# Mutational analysis of a minibinder against the toxin RelE

The target was the addiction module toxin RelE from candidate phyla bacteria.

Target sequence: MIWQIALYTDEEGKCPVEEFLDSIPISHRAKILQRVQMLAEWGPNLPYPYSSQVEGALRELRAPYGKSQYRVLYYGDIHRVFVLLHAFRKQTDEIPEQEKQVARQRMQADQQEKGV

Starting binder sequence: MTEEEARELADALREFFDVDAELTPDGDRYRGRLRMRDAAGREVELVLDGVRLRRPSSASLGLKIIALVAAQRSASRRRPDEDGPIRLRRLSD

Predicted complex (target, then binder):
Amino acid sequence: MIWQIALYTDEEGKCPVEEFLDSIPISHRAKILQRVQMLAEWGPNLPYPYSSQVEGALRELRAPYGKSQYRVLYYGDIHRVFVLLHAFRKQTDEIPEQEKQVARQRMQADQQEKGV
Amino acid sequence: MTEEEARELADALREFFDVDAELTPDGDRYRGRLRMRDAAGREVELVLDGVRLRRPSSASLGLKIIALVAAQRSASRRRPDEDGPIRLRRLSD
Repeated sequence: MIWQIALYTDEEGKCPVEEFLDSIPISHRAKILQRVQMLAEWGPNLPYPYSSQVEGALRELRAPYGKSQYRVLYYGDIHRVFVLLHAFRKQTDEIPEQEKQVARQRMQADQQEKGV
Repeated sequence: MTEEEARELADALREFFDVDAELTPDGDRYRGRLRMRDAAGREVELVLDGVRLRRPSSASLGLKIIALVAAQRSASRRRPDEDGPIRLRRLSD
């Protein structure tokens, strides 16, 4: 079963996950892309340590590369689409509340646009 | 996306995804060939002919390509349109 991958796009047409990916070296980006590919292939069954729940419907995709710990926060919508909401380099043991808040707000905006 | 960025992406696709890619950017469009093994282990090729990116960036192209690769490596594979900008060919026939 394949889920589709979509990127959150704001009202101005900007795509923050894509902008983040363009801001990091190609080798680091490739690691994140590998994990997005795994998410598309495995769907909701993608297990720890590749994915884990953050809160409610919000999940994290995990992409380590060397000493860098990358995260892509995402959710699965009602149409079997994984929406990539927020990407960042994690610098602490836990995901900072600021990063979760960004992803939560984007998830809510995306759900409202879809009439949920 | 520059020709150098396209080569870097192709190199990354080979190294990290086991995909042999030839990518030719032209502004907001690209052409290319992606050779890989599908879920059944058969060698296949996706031909990209005038595919448009919403944002002409290496990340945008990479994300589109890995979605295509995932589709070929899933048990529930979805075939591209025969006349569309992305076409599927089997190489070992």

All structures were computer models, and all effects on binding were predicted from them rather than measured.

## Trial 1: I66V

The starting design served as the first template. I66V shortened a residue in binder helix 2 that lay against target L33, V36 and Q37. Predicted binding was stronger, and the variant became the template. V66 kept target L33 and Q37 but no longer reached V36, while binder V69 gained contact with target Q37. The smaller, still hydrophobic side chain may have let the helix settle more comfortably against the target.

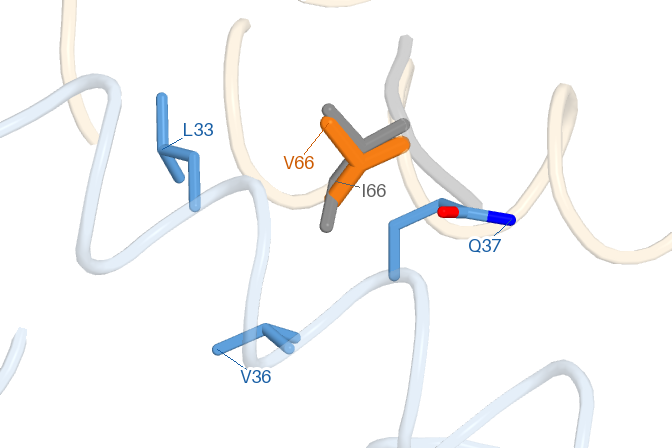
I66V is shown with target L33, V36 and Q37, with the old side chain in gray, the new one in orange and target residues in blue. Each close-up shows one of several predicted models, with close polar atoms joined by dashes; only those that persist from model to model count as bonds in the text.

## Trial 2: F16W/A59E

Binder F16, in helix 1, touched target A30 and formed a backbone hydrogen bond with Q34. Binder A59, in helix 2, sat against target E18, L21 and D22, with a backbone hydrogen bond to D22. Computed binding went down sharply with F16W/A59E, and the template was kept. The variant could not be placed reliably. A glutamate beside two acidic target residues probably caused repulsion and crowding, although the larger tryptophan may also have contributed.

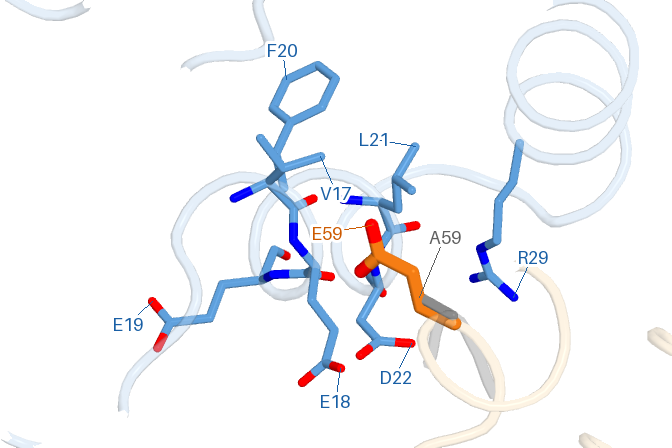
A59E is overlaid on the template's pose, near target E18, L21, D22 and R29.

## Trial 3: A59V/V69A

This pair enlarged binder A59, which faced target E18, L21 and D22, and trimmed V69, a binder helix 2 residue touching target Q37. The variant ranked far worse and was discarded. No dependable binding geometry emerged. Branched valine may not have fitted the space that alanine occupied, but its effect could not be separated from reduced packing at position 69.

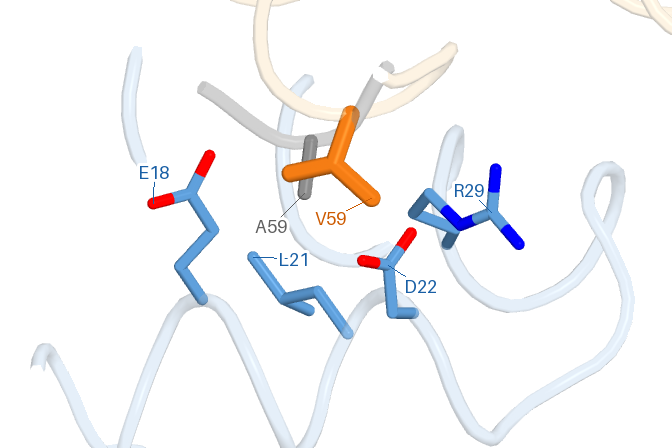
A59V is shown among target E18, L21, D22 and R29.

## Trial 4: F17Y/R54L

F17Y added a hydroxyl to a ring in binder helix 1 that rested on target L33, Q34 and Q37. R54L replaced a binder loop arginine that touched target T9. Together they were predicted to diminish binding greatly, so neither was retained. The modelled complex was too uncertain to assign contacts. Burial of the hydroxyl and loss of a positive charge were both plausible causes.

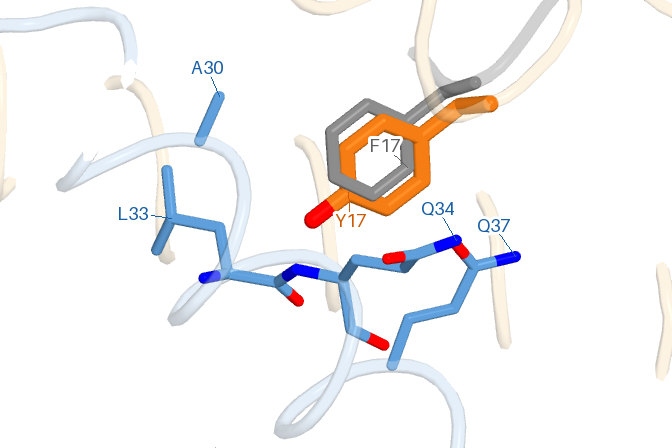
F17Y is shown with target A30, L33, Q34 and Q37.

## Trial 5: F17Y/R55I

F17Y, at the binder position facing target L33, Q34 and Q37, was next paired with R55I. Binder loop residue R55 formed salt bridges with target E18 and D22. Predicted binding was much weaker, and the template stood. The binder had no well-defined placement. Isoleucine cannot form those salt bridges, although the tyrosine shared with trial 4 was an equally possible explanation.

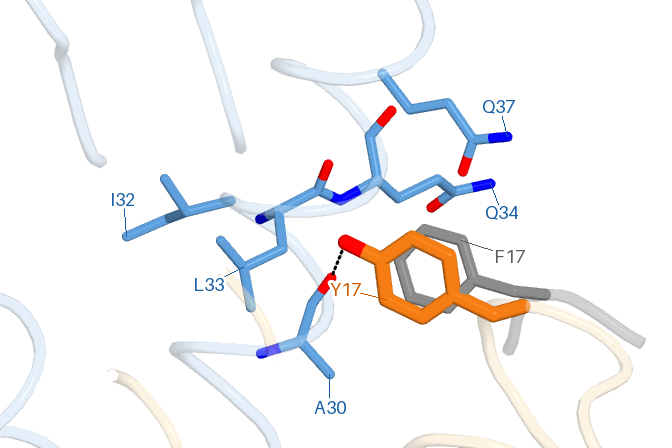
F17Y appears beside target A30, I32, L33, Q34 and Q37.

## Trial 6: F17N/S74V

F17N exchanged the binder ring lying on target L33, Q34 and Q37 for a small amide. S74V altered a binder helix 2 serine that only grazed target I2. Computed binding went up, and both mutations entered the template.

N17 contacted target Q34 and hydrogen-bonded to Q37, while V74 packed against target I2 and E41. Binder F16 also reached target Y65, and binder R73 gained packing and a salt bridge with target E41, whereas binder S76 lost target I2. An amide probably suited the two glutamines, and valine offered more nonpolar surface, but neither mutation was tested alone.

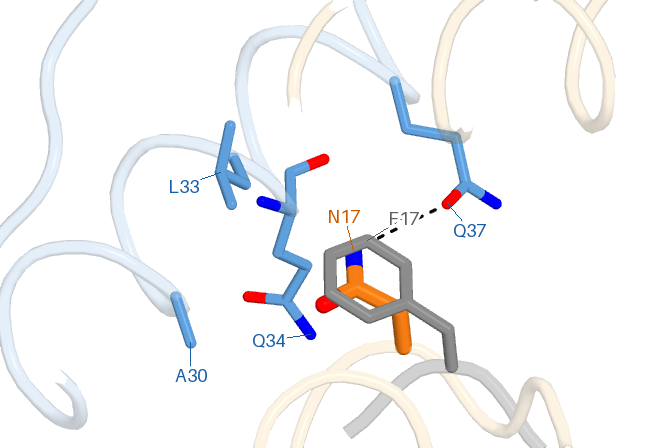
F17N is shown with target A30, L33, Q34 and Q37.

## Trial 7: S57Y/G62V

Two small binder residues were enlarged: loop residue S57, which hydrogen-bonded to target D22, and G62 in helix 2, which made marginal contact with target L33. S57Y/G62V ranked far worse than the template and was dropped. Its position on the target was unresolved. Tyrosine probably could not reproduce serine's short hydrogen bond, and valine may have obstructed the approach of the helix.

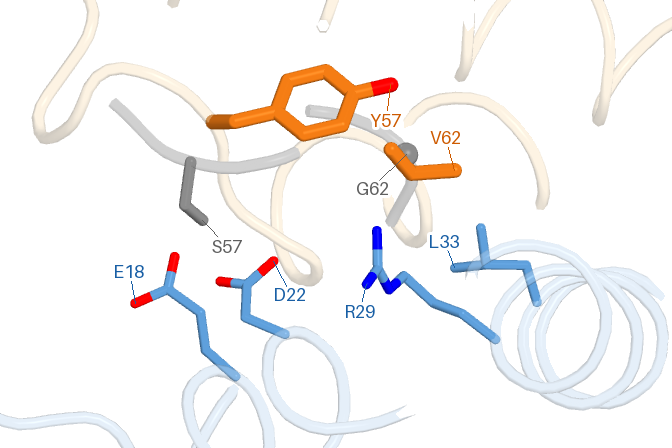
S57Y/G62V is overlaid on the template's pose, with target E18, D22, R29 and L33.

## Trial 8: E8Y/N17E

Both mutations fell in binder helix 1, where E8 brushed target I26, and N17 touched target Q34 and hydrogen-bonded to Q37. A large drop in computed binding followed, leaving the template unchanged. No trustworthy contacts could be identified. Glutamate is longer than asparagine, charged and normally unable to donate a side-chain hydrogen bond, so it may have matched the glutamines poorly. An effect of E8Y could not be excluded.

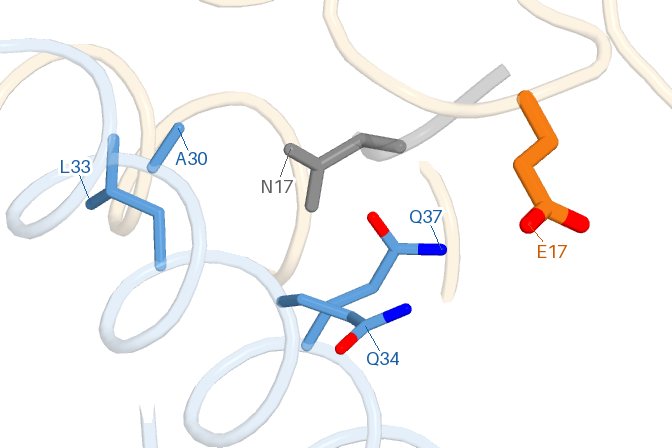
N17E is superimposed on the template's pose, beside target A30, L33, Q34 and Q37.

## Trial 9: R77L

R77L replaced a binder loop arginine that lay against target E41 and W42 and formed a salt bridge with E41. Predicted binding was weaker, and the arginine was kept. L77 made no persistent contact with the target, although binder A75 picked up target I2. In this template, leucine apparently lacked the reach and polarity that suited the edge of the interface.

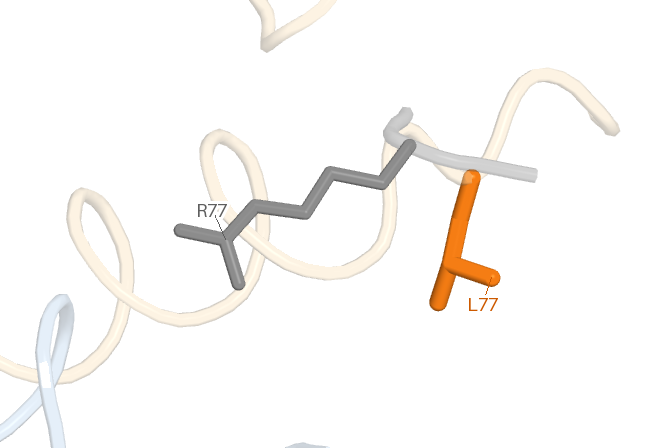
R77L is shown with the earlier binder laid onto the variant's pose, and no target residue near enough to draw.

## Trial 10: A59V/A70S

This trial changed two alanines in binder helix 2. A59 contacted target E18 and L21 and made a backbone hydrogen bond with D22, while A70 rested on target A40 and E41. The pair was predicted to diminish binding severely and was not adopted. Modelling gave no reliable arrangement of the complex. The resemblance to trials 2 and 3 suggested little room at position 59, though a hydroxyl against target A40 may also have been unfavorable.

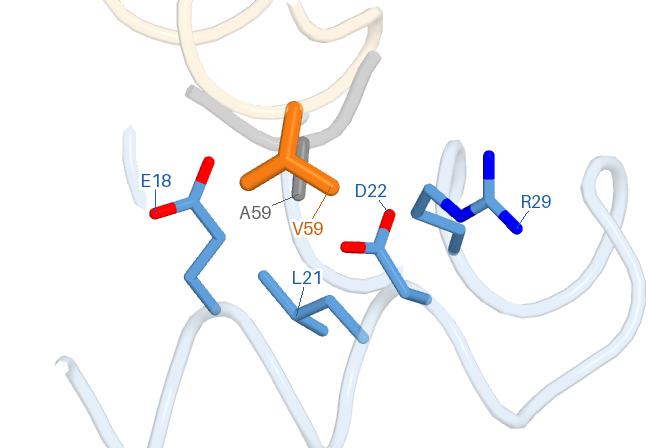
A59V appears with target E18, L21, D22 and R29.

## Trial 11: Y30L/R78E

Y30L lay in binder strand 2 and R78E in a binder loop, and neither original residue consistently touched the target. The variant ranked better and became the template. The new side chains likewise made no lasting contact, and binder R77 lost its packing and salt bridge with target E41. The contacts therefore did not explain the gain, although they indicated that this salt bridge was dispensable here.

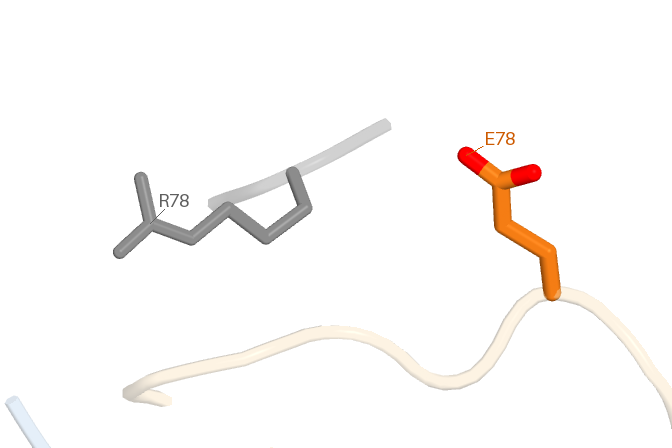
R78E is shown with the earlier binder laid onto the variant's pose, and no target residue within drawing range.

## Trial 12: K64L

K64L removed a positive charge from a binder helix 2 position that had no stable contact with the target. Computed binding went down, so the lysine stayed. L64 did not engage the target either, and the contacts offered no explanation. An indirect effect on the binder's structure or overall charge was possible.

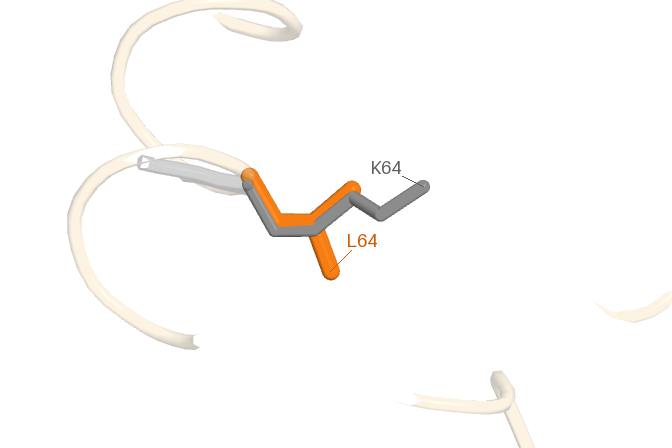
K64L is shown with no target residue close enough to draw.

## Trial 13: L63V/V74P

In binder helix 2, L63 sat within a hydrophobic patch of target L7, L21, L33 and V36, and V74 touched target I2 and E41. With L63V/V74P, predicted binding was far weaker, and the template was retained. The variant found no convincing position on the target. Valine was probably too short to fill the patch, and proline may have distorted the end of the helix. Either could have accounted for the loss.

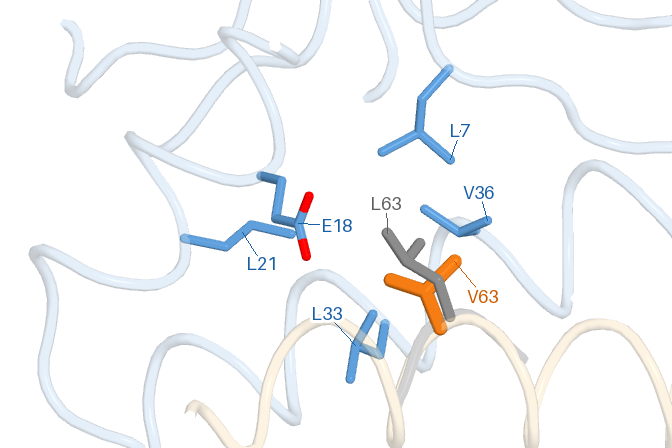
L63V is shown among target L7, E18, L21, L33 and V36.

## Trial 14: S57F/S60N

S57F/S60N replaced two binder serines: S57, in the loop, hydrogen-bonded to target D22, and S60, in helix 2, to target E18. The resulting design ranked far worse and was set aside. Its interface could not be modelled with confidence. Phenylalanine has no hydroxyl, and both replacements added bulk. As in trial 7, larger residues may have fitted poorly against this acidic surface.

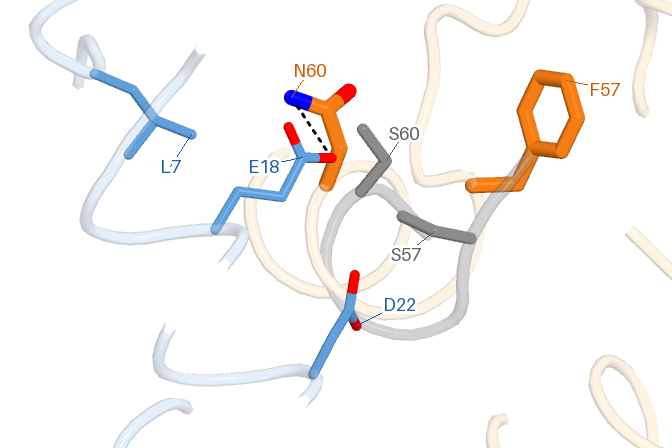
S57F/S60N is shown with target L7, E18 and D22.

## Trial 15: N17E/S60D

Acidic residues replaced binder N17, which touched target Q34 and hydrogen-bonded to Q37, and binder S60, which hydrogen-bonded to target E18. Computed binding went down steeply, and neither mutation was carried forward. The binding geometry was uncertain. Aspartate was likely repelled by target E18, and N17E may have disrupted the amide pairing, as proposed in trial 8.

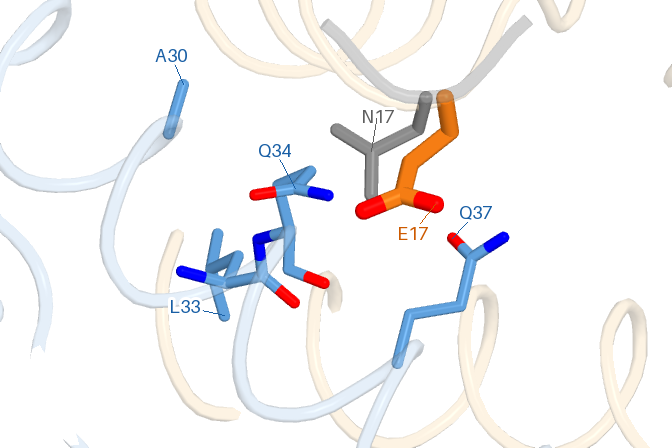
N17E is overlaid on the template's pose, with target A30, L33, Q34 and Q37.

## Trial 16: R89I

R89I changed a residue in binder strand 4 that had no sustained contact with the target. Predicted binding was essentially unchanged, and the template was kept. I89 also stayed out of the interface. Elsewhere, binder R77 gained a salt bridge with target E41 and contact with W42, while binder S60 lost its hydrogen bond to target E18. These shifts may have offset each other or mattered little.

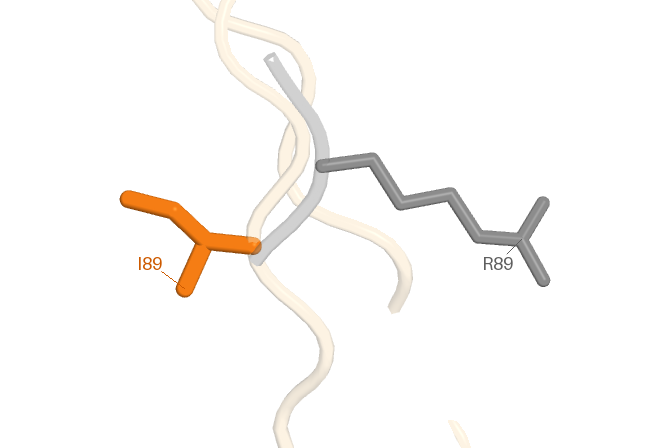
R89I is shown with no target residue near enough to appear.

## Final design

The best design came from trial 11 and carried F17N/Y30L/I66V/S74V/R78E. It ranked far better than the starting design, and its interface was predicted with confidence.

Final binder sequence: MTEEEARELADALREFNDVDAELTPDGDRLRGRLRMRDAAGREVELVLDGVRLRRPSSASLGLKIVALVAAQRVASRERPDEDGPIRLRRLSD

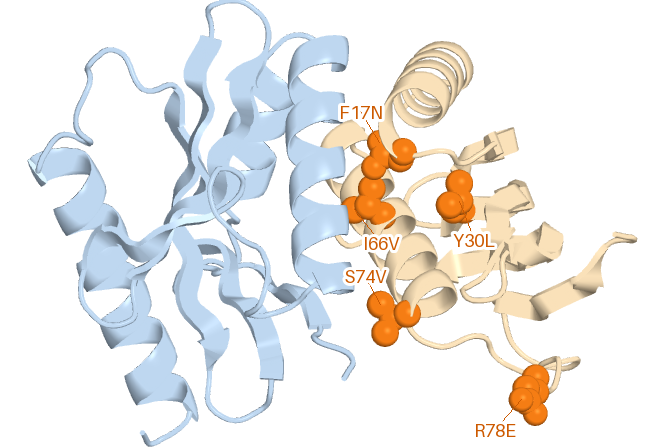
The whole final complex is shown with the target in pale blue, the binder in pale orange and side chains that differ from the start as orange spheres.

## What the predictions favored

The predictions favored an interface built around binder helix 2, with leucine at position 63 filling the patch of target L7, L21, L33 and V36. Compact nonpolar residues extended it: V66 and V69 near target Q37, A70 on target A40, and V74 on target I2. Valine in place of isoleucine at 66 was the only gain isolated by a single mutation. In helix 1, binder F16 covered target A30 and Y65, and a neutral amide at 17 met target Q34 and Q37.

Around target E18 and D22, the favored binder residues were small: S57, A59 and S60. Binder S58 hydrogen-bonded to target R29. Binder arginines supplied complementary charge, R54 and R55 to target E18 and R73 to target E41.

The predictions argued against bulk at binder positions 57, 59 and 60, acids at 17, 59 and 60, tyrosine at 17, a shorter residue at 63 and proline at 74. These cautions all came from paired mutations with uncertain structures, and the one for position 59 recurred most often. Leucine at 64 or 77 was predicted to diminish binding on its own.